# Designing an antibody Fv against a PaaI family thioesterase

The target, a PaaI family thioesterase from an Acidimicrobiales bacterium, has this sequence: MGSVDVGGLCHHQGRLGRRNRPVPRPNPGRHRSEADMTESKITVDEVNEYLAGVGEFTRSGRVAVEEINGTEITVRWKYDESMLRPGGYIAGPTLFTVADLCGWLMVFVSEGITPMAVTWDLHITFLRPAIGGDVIGIGRQVKRGKKLFYGDVTMHIDGDPDRPVAHATVTYVLP

The starting antibody Fv has these variable domains: VH: QVQLVQSGAEVKKPGASVKVSCKASGYIFGTIGMVWVRQAPGQGLEWMGDLSLIFGEAFYSENFKGRVTMTRDTSTSTVYMELSSLRSEDTAVYYCARPLGFAGELAHWGQGTLVTVSS VL: DIQMTQSPSSLSASVGDRVTITCQASQDIKNSLSWYQQKPGKAPKLLIYYANILEDGVPSRFSGSGSGQDYTLTISSLQPEDFATYYCLQYYRTPWTFGQGTKLEIK

Folding the sequences together gives this model.
Amino acid sequence: MGSVDVGGLCHHQGRLGRRNRPVPRPNPGRHRSEADMTESKITVDEVNEYLAGVGEFTRSGRVAVEEINGTEITVRWKYDESMLRPGGYIAGPTLFTVADLCGWLMVFVSEGITPMAVTWDLHITFLRPAIGGDVIGIGRQVKRGKKLFYGDVTMHIDGDPDRPVAHATVTYVLP
Amino acid sequence: QVQLVQSGAEVKKPGASVKVSCKASGYIFGTIGMVWVRQAPGQGLEWMGDLSLIFGEAFYSENFKGRVTMTRDTSTSTVYMELSSLRSEDTAVYYCARPLGFAGELAHWGQGTLVTVSS
Amino acid sequence: DIQMTQSPSSLSASVGDRVTITCQASQDIKNSLSWYQQKPGKAPKLLIYYANILEDGVPSRFSGSGSGQDYTLTISSLQPEDFATYYCLQYYRTPWTFGQGTKLEIK
Repeated sequence: MGSVDVGGLCHHQGRLGRRNRPVPRPNPGRHRSEADMTESKITVDEVNEYLAGVGEFTRSGRVAVEEINGTEITVRWKYDESMLRPGGYIAGPTLFTVADLCGWLMVFVSEGITPMAVTWDLHITFLRPAIGGDVIGIGRQVKRGKKLFYGDVTMHIDGDPDRPVAHATVTYVLP
Repeated sequence: QVQLVQSGAEVKKPGASVKVSCKASGYIFGTIGMVWVRQAPGQGLEWMGDLSLIFGEAFYSENFKGRVTMTRDTSTSTVYMELSSLRSEDTAVYYCARPLGFAGELAHWGQGTLVTVSS
Repeated sequence: DIQMTQSPSSLSASVGDRVTITCQASQDIKNSLSWYQQKPGKAPKLLIYYANILEDGVPSRFSGSGSGQDYTLTISSLQPEDFATYYCLQYYRTPWTFGQGTKLEIK
């Protein structure tokens, strides 16, 4: 995790947003690439076992990996009313944390358990109100370099995968 | 820069309670939560438990068996540790600390709060 | 629960000496181990995390090594400011457990 010196609960600009990233275009009908056929360095059970012991909120069973498919990971954040801000929407800082954790776990798919990977940059765009339900983060590797890992995370409310509530780009420094 | 500022020293009698505050200035992303650690005079460090800042859930060391409560006030970016039924052996410096990212290594520490329990 | 056994409990050394401090875990902790320096009246200061990664601002004379159950902190050439108490912490599984500490004193 990179250090952030900004006030507030969301980071959209500043250091994390120094370069504006265009909203990714939908790619309807796209078939899986050969990269999607690459075997993960870690299984769903191995990641969830690691998470069960690390950090209070991940140990509580509110965050779980559901699927790893090639270089793609699906992570579930169980809904709780503590996620809401006044007005009944899931708070932006919660969605930011979902994106960051999902990105961090994508590094595990590529590298094996690598908890010391540090967030270098994260840019999030809020697309729709996030209204009551489990948050599903779908993380995809875009580029793995020697020192940098770059990917994106699409977030939707469970049962509504065609209506994303947020999208983020993430960059991690590899050890 | 992240700073953790704790409430001032306390003197208590056995059987009383103490509530120590820890206010975070600045925001830390990837936060697992706030960890509480204590250190009796001349002794080592002892993990007391931790509090999830997102869920408000706490996990406590068995050594404190129902005497400790950790809470948060998200509107003021403050967490609290309350220790009840104080004994003389609870005399210690109490620290709040925050992990670096999701992994749990304690990069940021409060200045410590001395709690003295004497009859 | 994971027990951390730290050795030695105290050590006398001179400026310029090479010093090693060890921590042994009761099970594999997957390099989820950190080292802290604490001076009297001060909060602990993170030196090393993930067994061997030096925290920003920590002098390069400090290094960490080890894996599995056995971990070592090395100070390659002691300086006067290094006389302090040192702790390891495993953060692989709760309850998190500290080693009992090593007091490093001037000879």

The site centres on a target loop running from Gly53 through Glu56 and Phe57 to Arg62. Around it lie helical residues, including Glu49, Tyr50 and Trp104, and another loop bearing Pro115 and Met116.

HC and LC mark the antibody's heavy and light chain residues, numbered sequentially along each chain; residues without a chain label belong to the target. All structures and binding effects here are model predictions, and experiments might show something different. Each variant is built on, and compared with, the template, meaning the best design so far. The first template is the starting Fv, which the model cannot place on the target with confidence.

## HC position 50 and CDR-L3

Arginine in place of HC Asp50, in CDR-H2, is predicted to boost binding greatly. The Fv now adopts a defined pose, with the arginine lying against Gly55 and Glu56 and forming a salt bridge to the glutamate. An aspartate here would bring like charges together, so the reversal plausibly turns repulsion into attraction. This variant becomes the template.

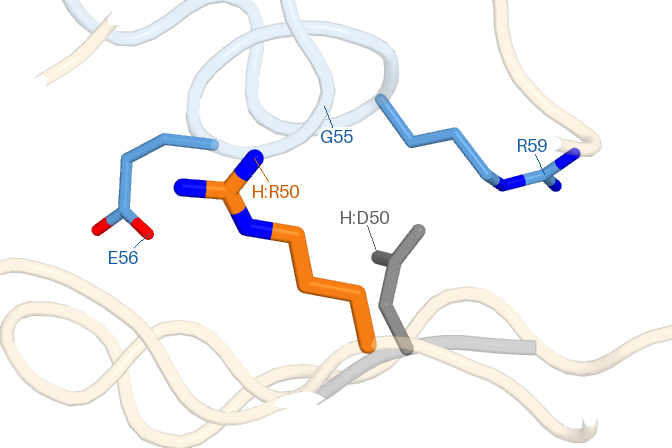
Arginine in place of HC Asp50 near Gly55, Glu56 and Arg59, with the old side chain gray, the new one orange and target residues blue. Dashes in these pictures mark polar contacts in a single prediction; the text follows the consensus of the predictions, so the two can differ.

With histidine in place of HC Arg50 and tyrosine in place of LC Arg93, predicted binding is far weaker. In the template, HC Arg50 pairs with Glu56, while LC Arg93 hydrogen-bonds to the Glu49 backbone and rests on Gly53. The variant has no reliable pose and is dropped. This comparison alone cannot tell us which mutation is responsible.

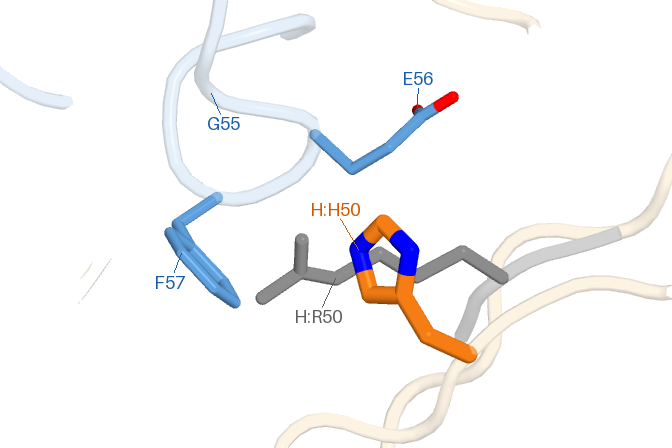
Histidine in place of HC Arg50, shown with Gly55, Glu56 and Phe57.

Tyrosine in place of LC Arg93, taken alone, also ranks far worse. The pose again becomes uncertain, so this mutation is enough to account for the previous result. Arginine's flexible chain and guanidinium group suit a backbone carbonyl, which a rigid aromatic ring may be unable to reach. The template keeps its arginine.

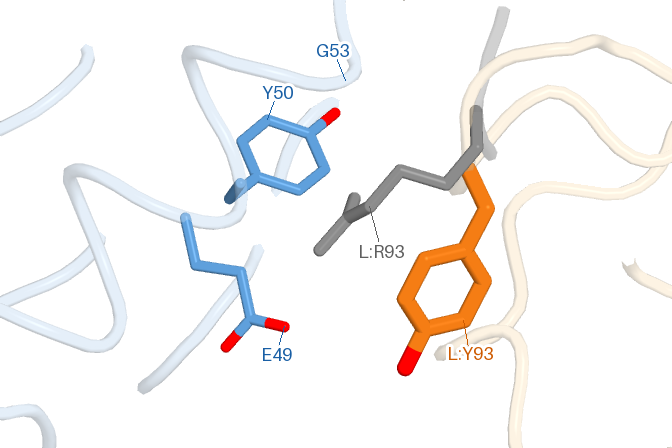
Tyrosine in place of LC Arg93, shown with Glu49, Tyr50 and Gly53.

Histidine in place of HC Arg50, now paired with tyrosine in place of LC Trp96, is predicted to be beneficial. Histidine stays against Gly55 and Glu56, exchanging the salt bridge for a hydrogen bond. LC Tyr96 hydrogen-bonds to the backbone of Gly55, which the tryptophan only grazed. HC Ser52 and HC Phe55 also settle against Glu56 and Phe57, respectively, although LC Arg93 loses its bond to Glu49.

Both mutations are carried forward, with the credit undivided. Notice that a salt bridge at HC position 50 appears dispensable, at least alongside LC Tyr96.

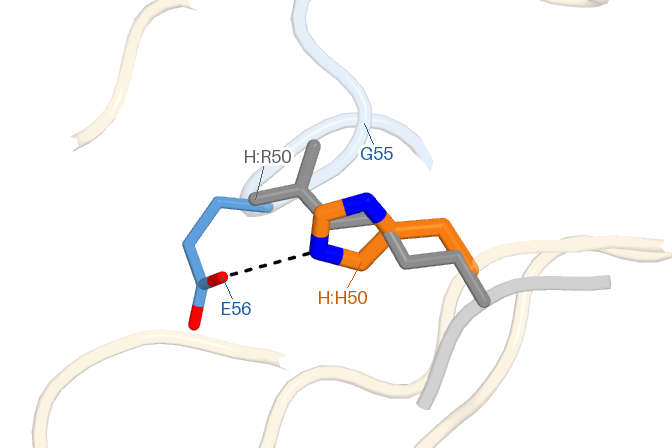
Histidine in place of HC Arg50, beside Gly55 and Glu56.

## Contacts with the target's N-terminal segment

A variant with threonine in place of HC Ile28 and isoleucine in place of HC Leu100 scores far below the template. The original residues, in CDR-H1 and CDR-H3, lean on Leu9 and Arg15, respectively. Neither replacement holds a stable contact, and the Fv shifts on the target. Threonine offers less hydrophobic surface, and isoleucine branches closer to the backbone than leucine, so either could disturb the fit. Neither is retained.

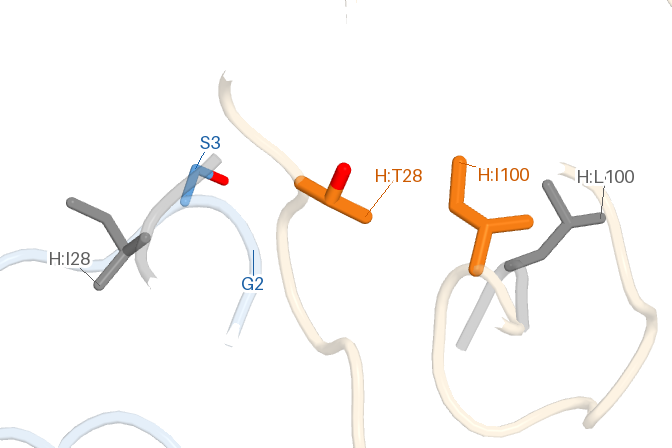
Threonine in place of HC Ile28 and isoleucine in place of HC Leu100, with the designs overlaid and Gly2 and Ser3 drawn.

## Around Met116, Tyr50 and the Gly53–Thr58 stretch

Predicted binding is stronger with proline in place of HC Glu105 and histidine in place of LC Tyr92. The glutamate has no lasting contact with the target, whereas proline packs against Met116, a reasonable partner for its nonpolar ring. Proline may also stiffen CDR-H3. LC His92 preserves the packing against Tyr50 with a smaller ring.

Elsewhere, HC Ser52 gains a hydrogen bond to the Glu56 backbone, HC Ile54 meets Glu56 and HC Phe59 meets Arg59, while LC Ile53 leaves Met116. The pair enters the template, though the separate contributions are unknown.

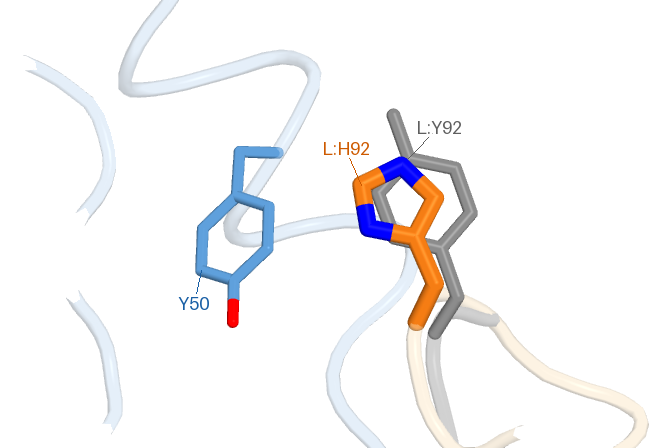
Histidine in place of LC Tyr92, next to the target's Tyr50.

Leucine in place of HC Phe59, together with asparagine in place of LC Thr94, ranks better. Leucine keeps the contact with Thr58 and gives up the one with Arg59. At LC position 94, the main-chain hydrogen bond to Gly53 persists, but threonine's side-chain bonds to Gly53 and Thr58 disappear. Asparagine instead lies against Gly53 and Val54 and bonds to the Gly55 backbone. LC Arg93 also gains a bond to the Tyr50 backbone.

Glycine leaves a loop's main chain accessible, which may make an amide a good partner here. Both mutations join the template.

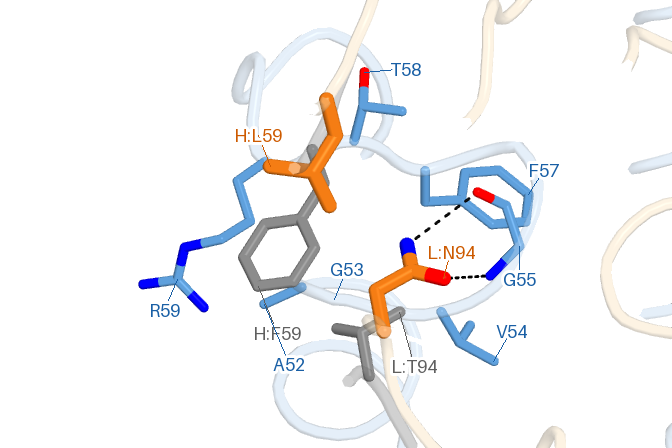
Asparagine in place of LC Thr94 and leucine in place of HC Phe59, along the target stretch from Ala52 to Arg59.

## Glu56 and the neighbouring helices

Phenylalanine in place of HC Gly33, combined with lysine in place of LC Arg93, is predicted to diminish binding sharply. The glycine's backbone hydrogen-bonds to Glu56; phenylalanine loses that bond and contacts Phe57. LC Arg93 by now bonds to the backbones of both Glu49 and Tyr50, whereas lysine merely brushes Gly53 and Val54. The pose moves, and HC His50 and HC Ser52 lose hydrogen bonds to Glu56.

The ring may crowd the loop, and lysine may be unable to span carbonyls as a guanidinium can. Either could explain the result, and the template stands.

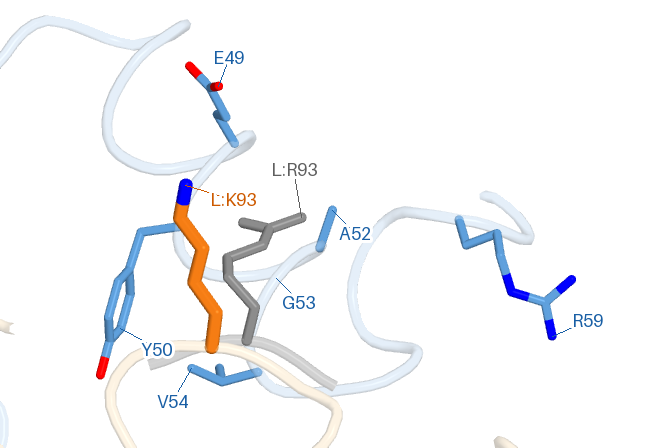
Lysine in place of LC Arg93, with Glu49, Tyr50, Gly53 and Val54 among the residues drawn.

Asparagine in place of HC Phe102, again with lysine in place of LC Arg93, is predicted to be strongly deleterious. No dependable pose remains. In the template, HC Phe102 nestles among Glu56, Phe57, Thr97, Asp100, Leu101 and Trp104, while its main chain hydrogen-bonds to that of Glu56. A small polar amide would probably fill this largely hydrophobic pocket poorly. However, the lysine is never tested alone, so we cannot blame the asparagine specifically. The variant is set aside.

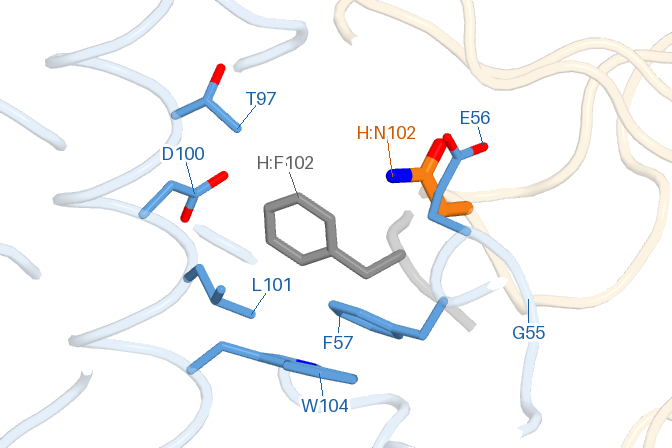
Asparagine in place of HC Phe102, overlaid on the template among Glu56, Phe57, Thr97, Asp100, Leu101 and Trp104.

Serine in place of HC His50 scores below the template. Histidine rests on Gly55 and Glu56, hydrogen-bonding to the backbone of the first and the side chain of the second. Serine makes no persistent contact, presumably because it is too short. HC Ser52 also loses its bond to the Glu56 backbone, and LC Asn94 trades packing on Gly53 for a bond to Thr58. Histidine stays.

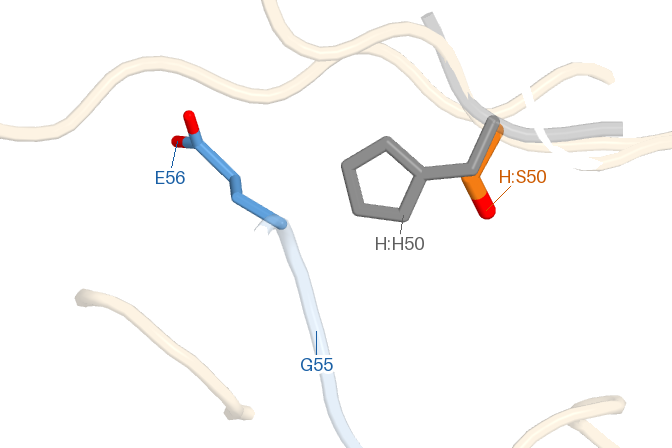
Serine in place of HC His50, shown with Gly55 and Glu56.

With leucine in place of HC Gly33 and glutamate in place of HC His50, predicted binding is weaker. Leucine forfeits the glycine's bond to Glu56 without finding another partner, and glutamate only skims Val54, Gly55 and Glu56. HC Ser52 and HC Phe102 lose their bonds to the Glu56 backbone, and HC Leu59 parts from Thr58. Charge repulsion would fit the starting design's behaviour with aspartate, but bulk at HC position 33 may contribute too. Neither mutation is kept.

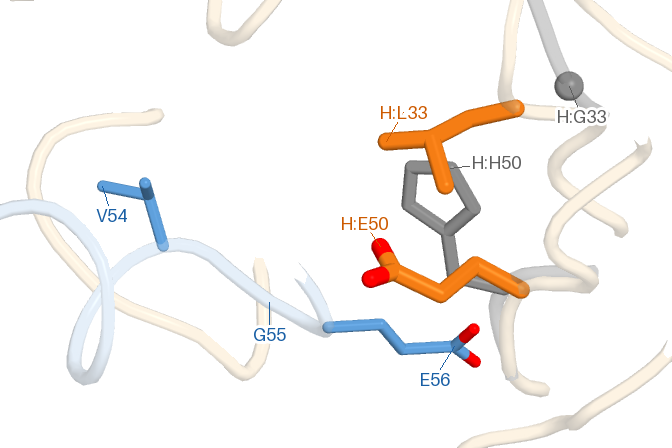
Glutamate in place of HC His50 and leucine in place of HC Gly33, near Val54, Gly55 and Glu56.

## The surface around Pro115

Arginine in place of LC Tyr50, in CDR-L2, ranks far worse. The tyrosine lies against Pro115, Met116 and Pro175, a nonpolar patch well suited to an aromatic face. Arginine finds no steady partner, and the Fv moves, breaking the bonds from HC Gly33 and HC His50 to Glu56. This suggests that the tyrosine helps position the whole antibody, and it remains in the template.

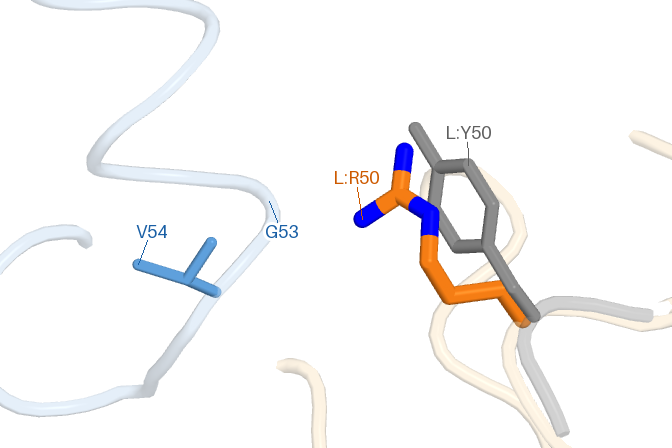
Arginine in place of LC Tyr50, with the designs overlaid and Gly53 and Val54 drawn.

Tyrosine in place of LC Ser32, in CDR-L1, is predicted to diminish binding greatly. The ring packs against Pro115, which serine scarcely reaches, but LC Tyr50 loses its own contact with that proline. LC Arg93 also lets go of Glu49, and HC Leu59 of Thr58. The new ring seems to compete for an occupied surface, so serine is retained.

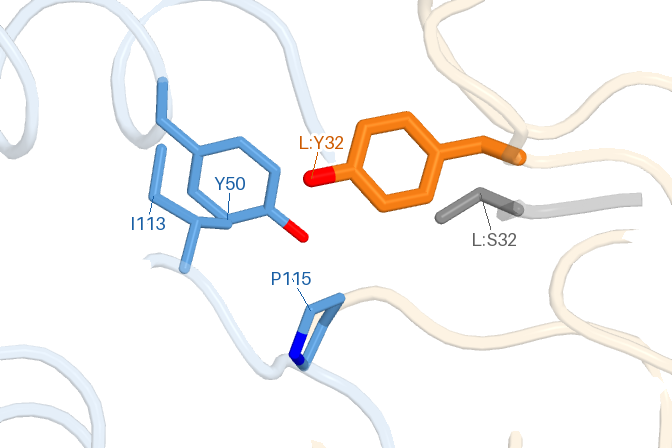
Tyrosine in place of LC Ser32, shown with the target's Tyr50, Ile113 and Pro115.

Valine in place of HC Ala103, in CDR-H3, scores below the template. It preserves alanine's contacts with Val54 and Trp104 and adds Pro115. Meanwhile, HC His50 and HC Ser52 lose hydrogen bonds to Glu56, and HC Phe55 comes away from Phe57. The extra bulk may push CDR-H2 out of alignment, costing more than the added contact provides. Alanine stays.

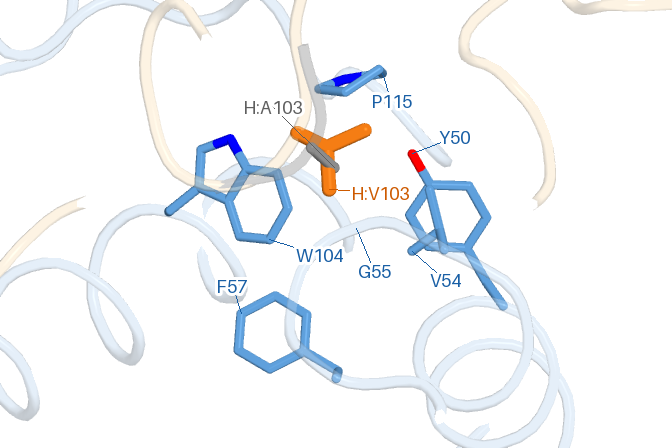
Valine in place of HC Ala103, with Val54, Trp104 and Pro115 among the surrounding residues.

## The assembled interface

The best design overall is the template completed by HC Leu59 and LC Asn94, which also carries HC His50, HC Pro105, LC His92 and LC Tyr96. It ranks far better than the starting Fv, and its modelled interface is confident.

Its sequences are: VH: QVQLVQSGAEVKKPGASVKVSCKASGYIFGTIGMVWVRQAPGQGLEWMGHLSLIFGEALYSENFKGRVTMTRDTSTSTVYMELSSLRSEDTAVYYCARPLGFAGPLAHWGQGTLVTVSS VL: DIQMTQSPSSLSASVGDRVTITCQASQDIKNSLSWYQQKPGKAPKLLIYYANILEDGVPSRFSGSGSGQDYTLTISSLQPEDFATYYCLQYHRNPYTFGQGTKLEIK

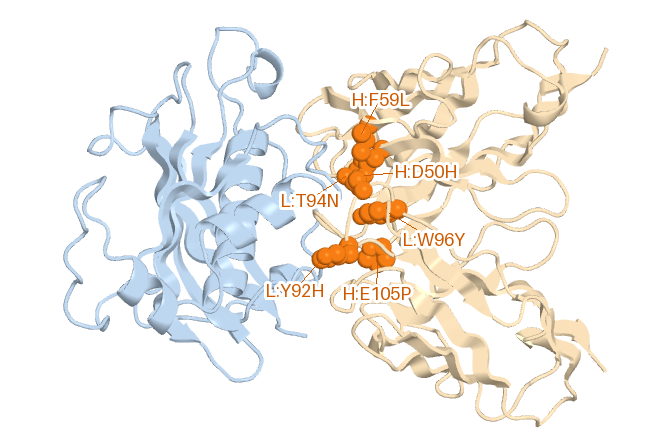
The whole final complex, with the target pale blue, the binder pale orange and side chains that differ from the start shown as orange spheres.

The predictions favor a binder that surrounds Glu56 with hydrogen-bond partners: the backbones of HC Gly33 and HC Phe102, and the side chains of HC His50 and HC Ser52. HC position 50 does well with a donor long enough to reach the loop, such as histidine or arginine. In CDR-L3, the favored design uses arginine at 93 and asparagine at 94 to engage the target's exposed backbone.

Aromatic and nonpolar packing completes the modelled interface. HC Phe102 fills the pocket beside Phe57 and Trp104, and LC Tyr50 covers Pro115, Met116 and Pro175, with HC Pro105 also on Met116. HC Phe55 reaches Phe57 and Trp77, and HC Glu57 forms a salt bridge with Arg62, though neither position is varied here.

The predictions argue against serine or an acidic residue at HC 50, tyrosine at LC 93, arginine at LC 50, and added bulk at LC 32 or HC 103. Paired mutations also suggest caution about enlarging HC Gly33, changing HC Ile28, HC Leu100 or HC Phe102, or putting lysine at LC 93. Above all, they favor preserving the network around Glu56 and the existing packing over adding a contact that disrupts them.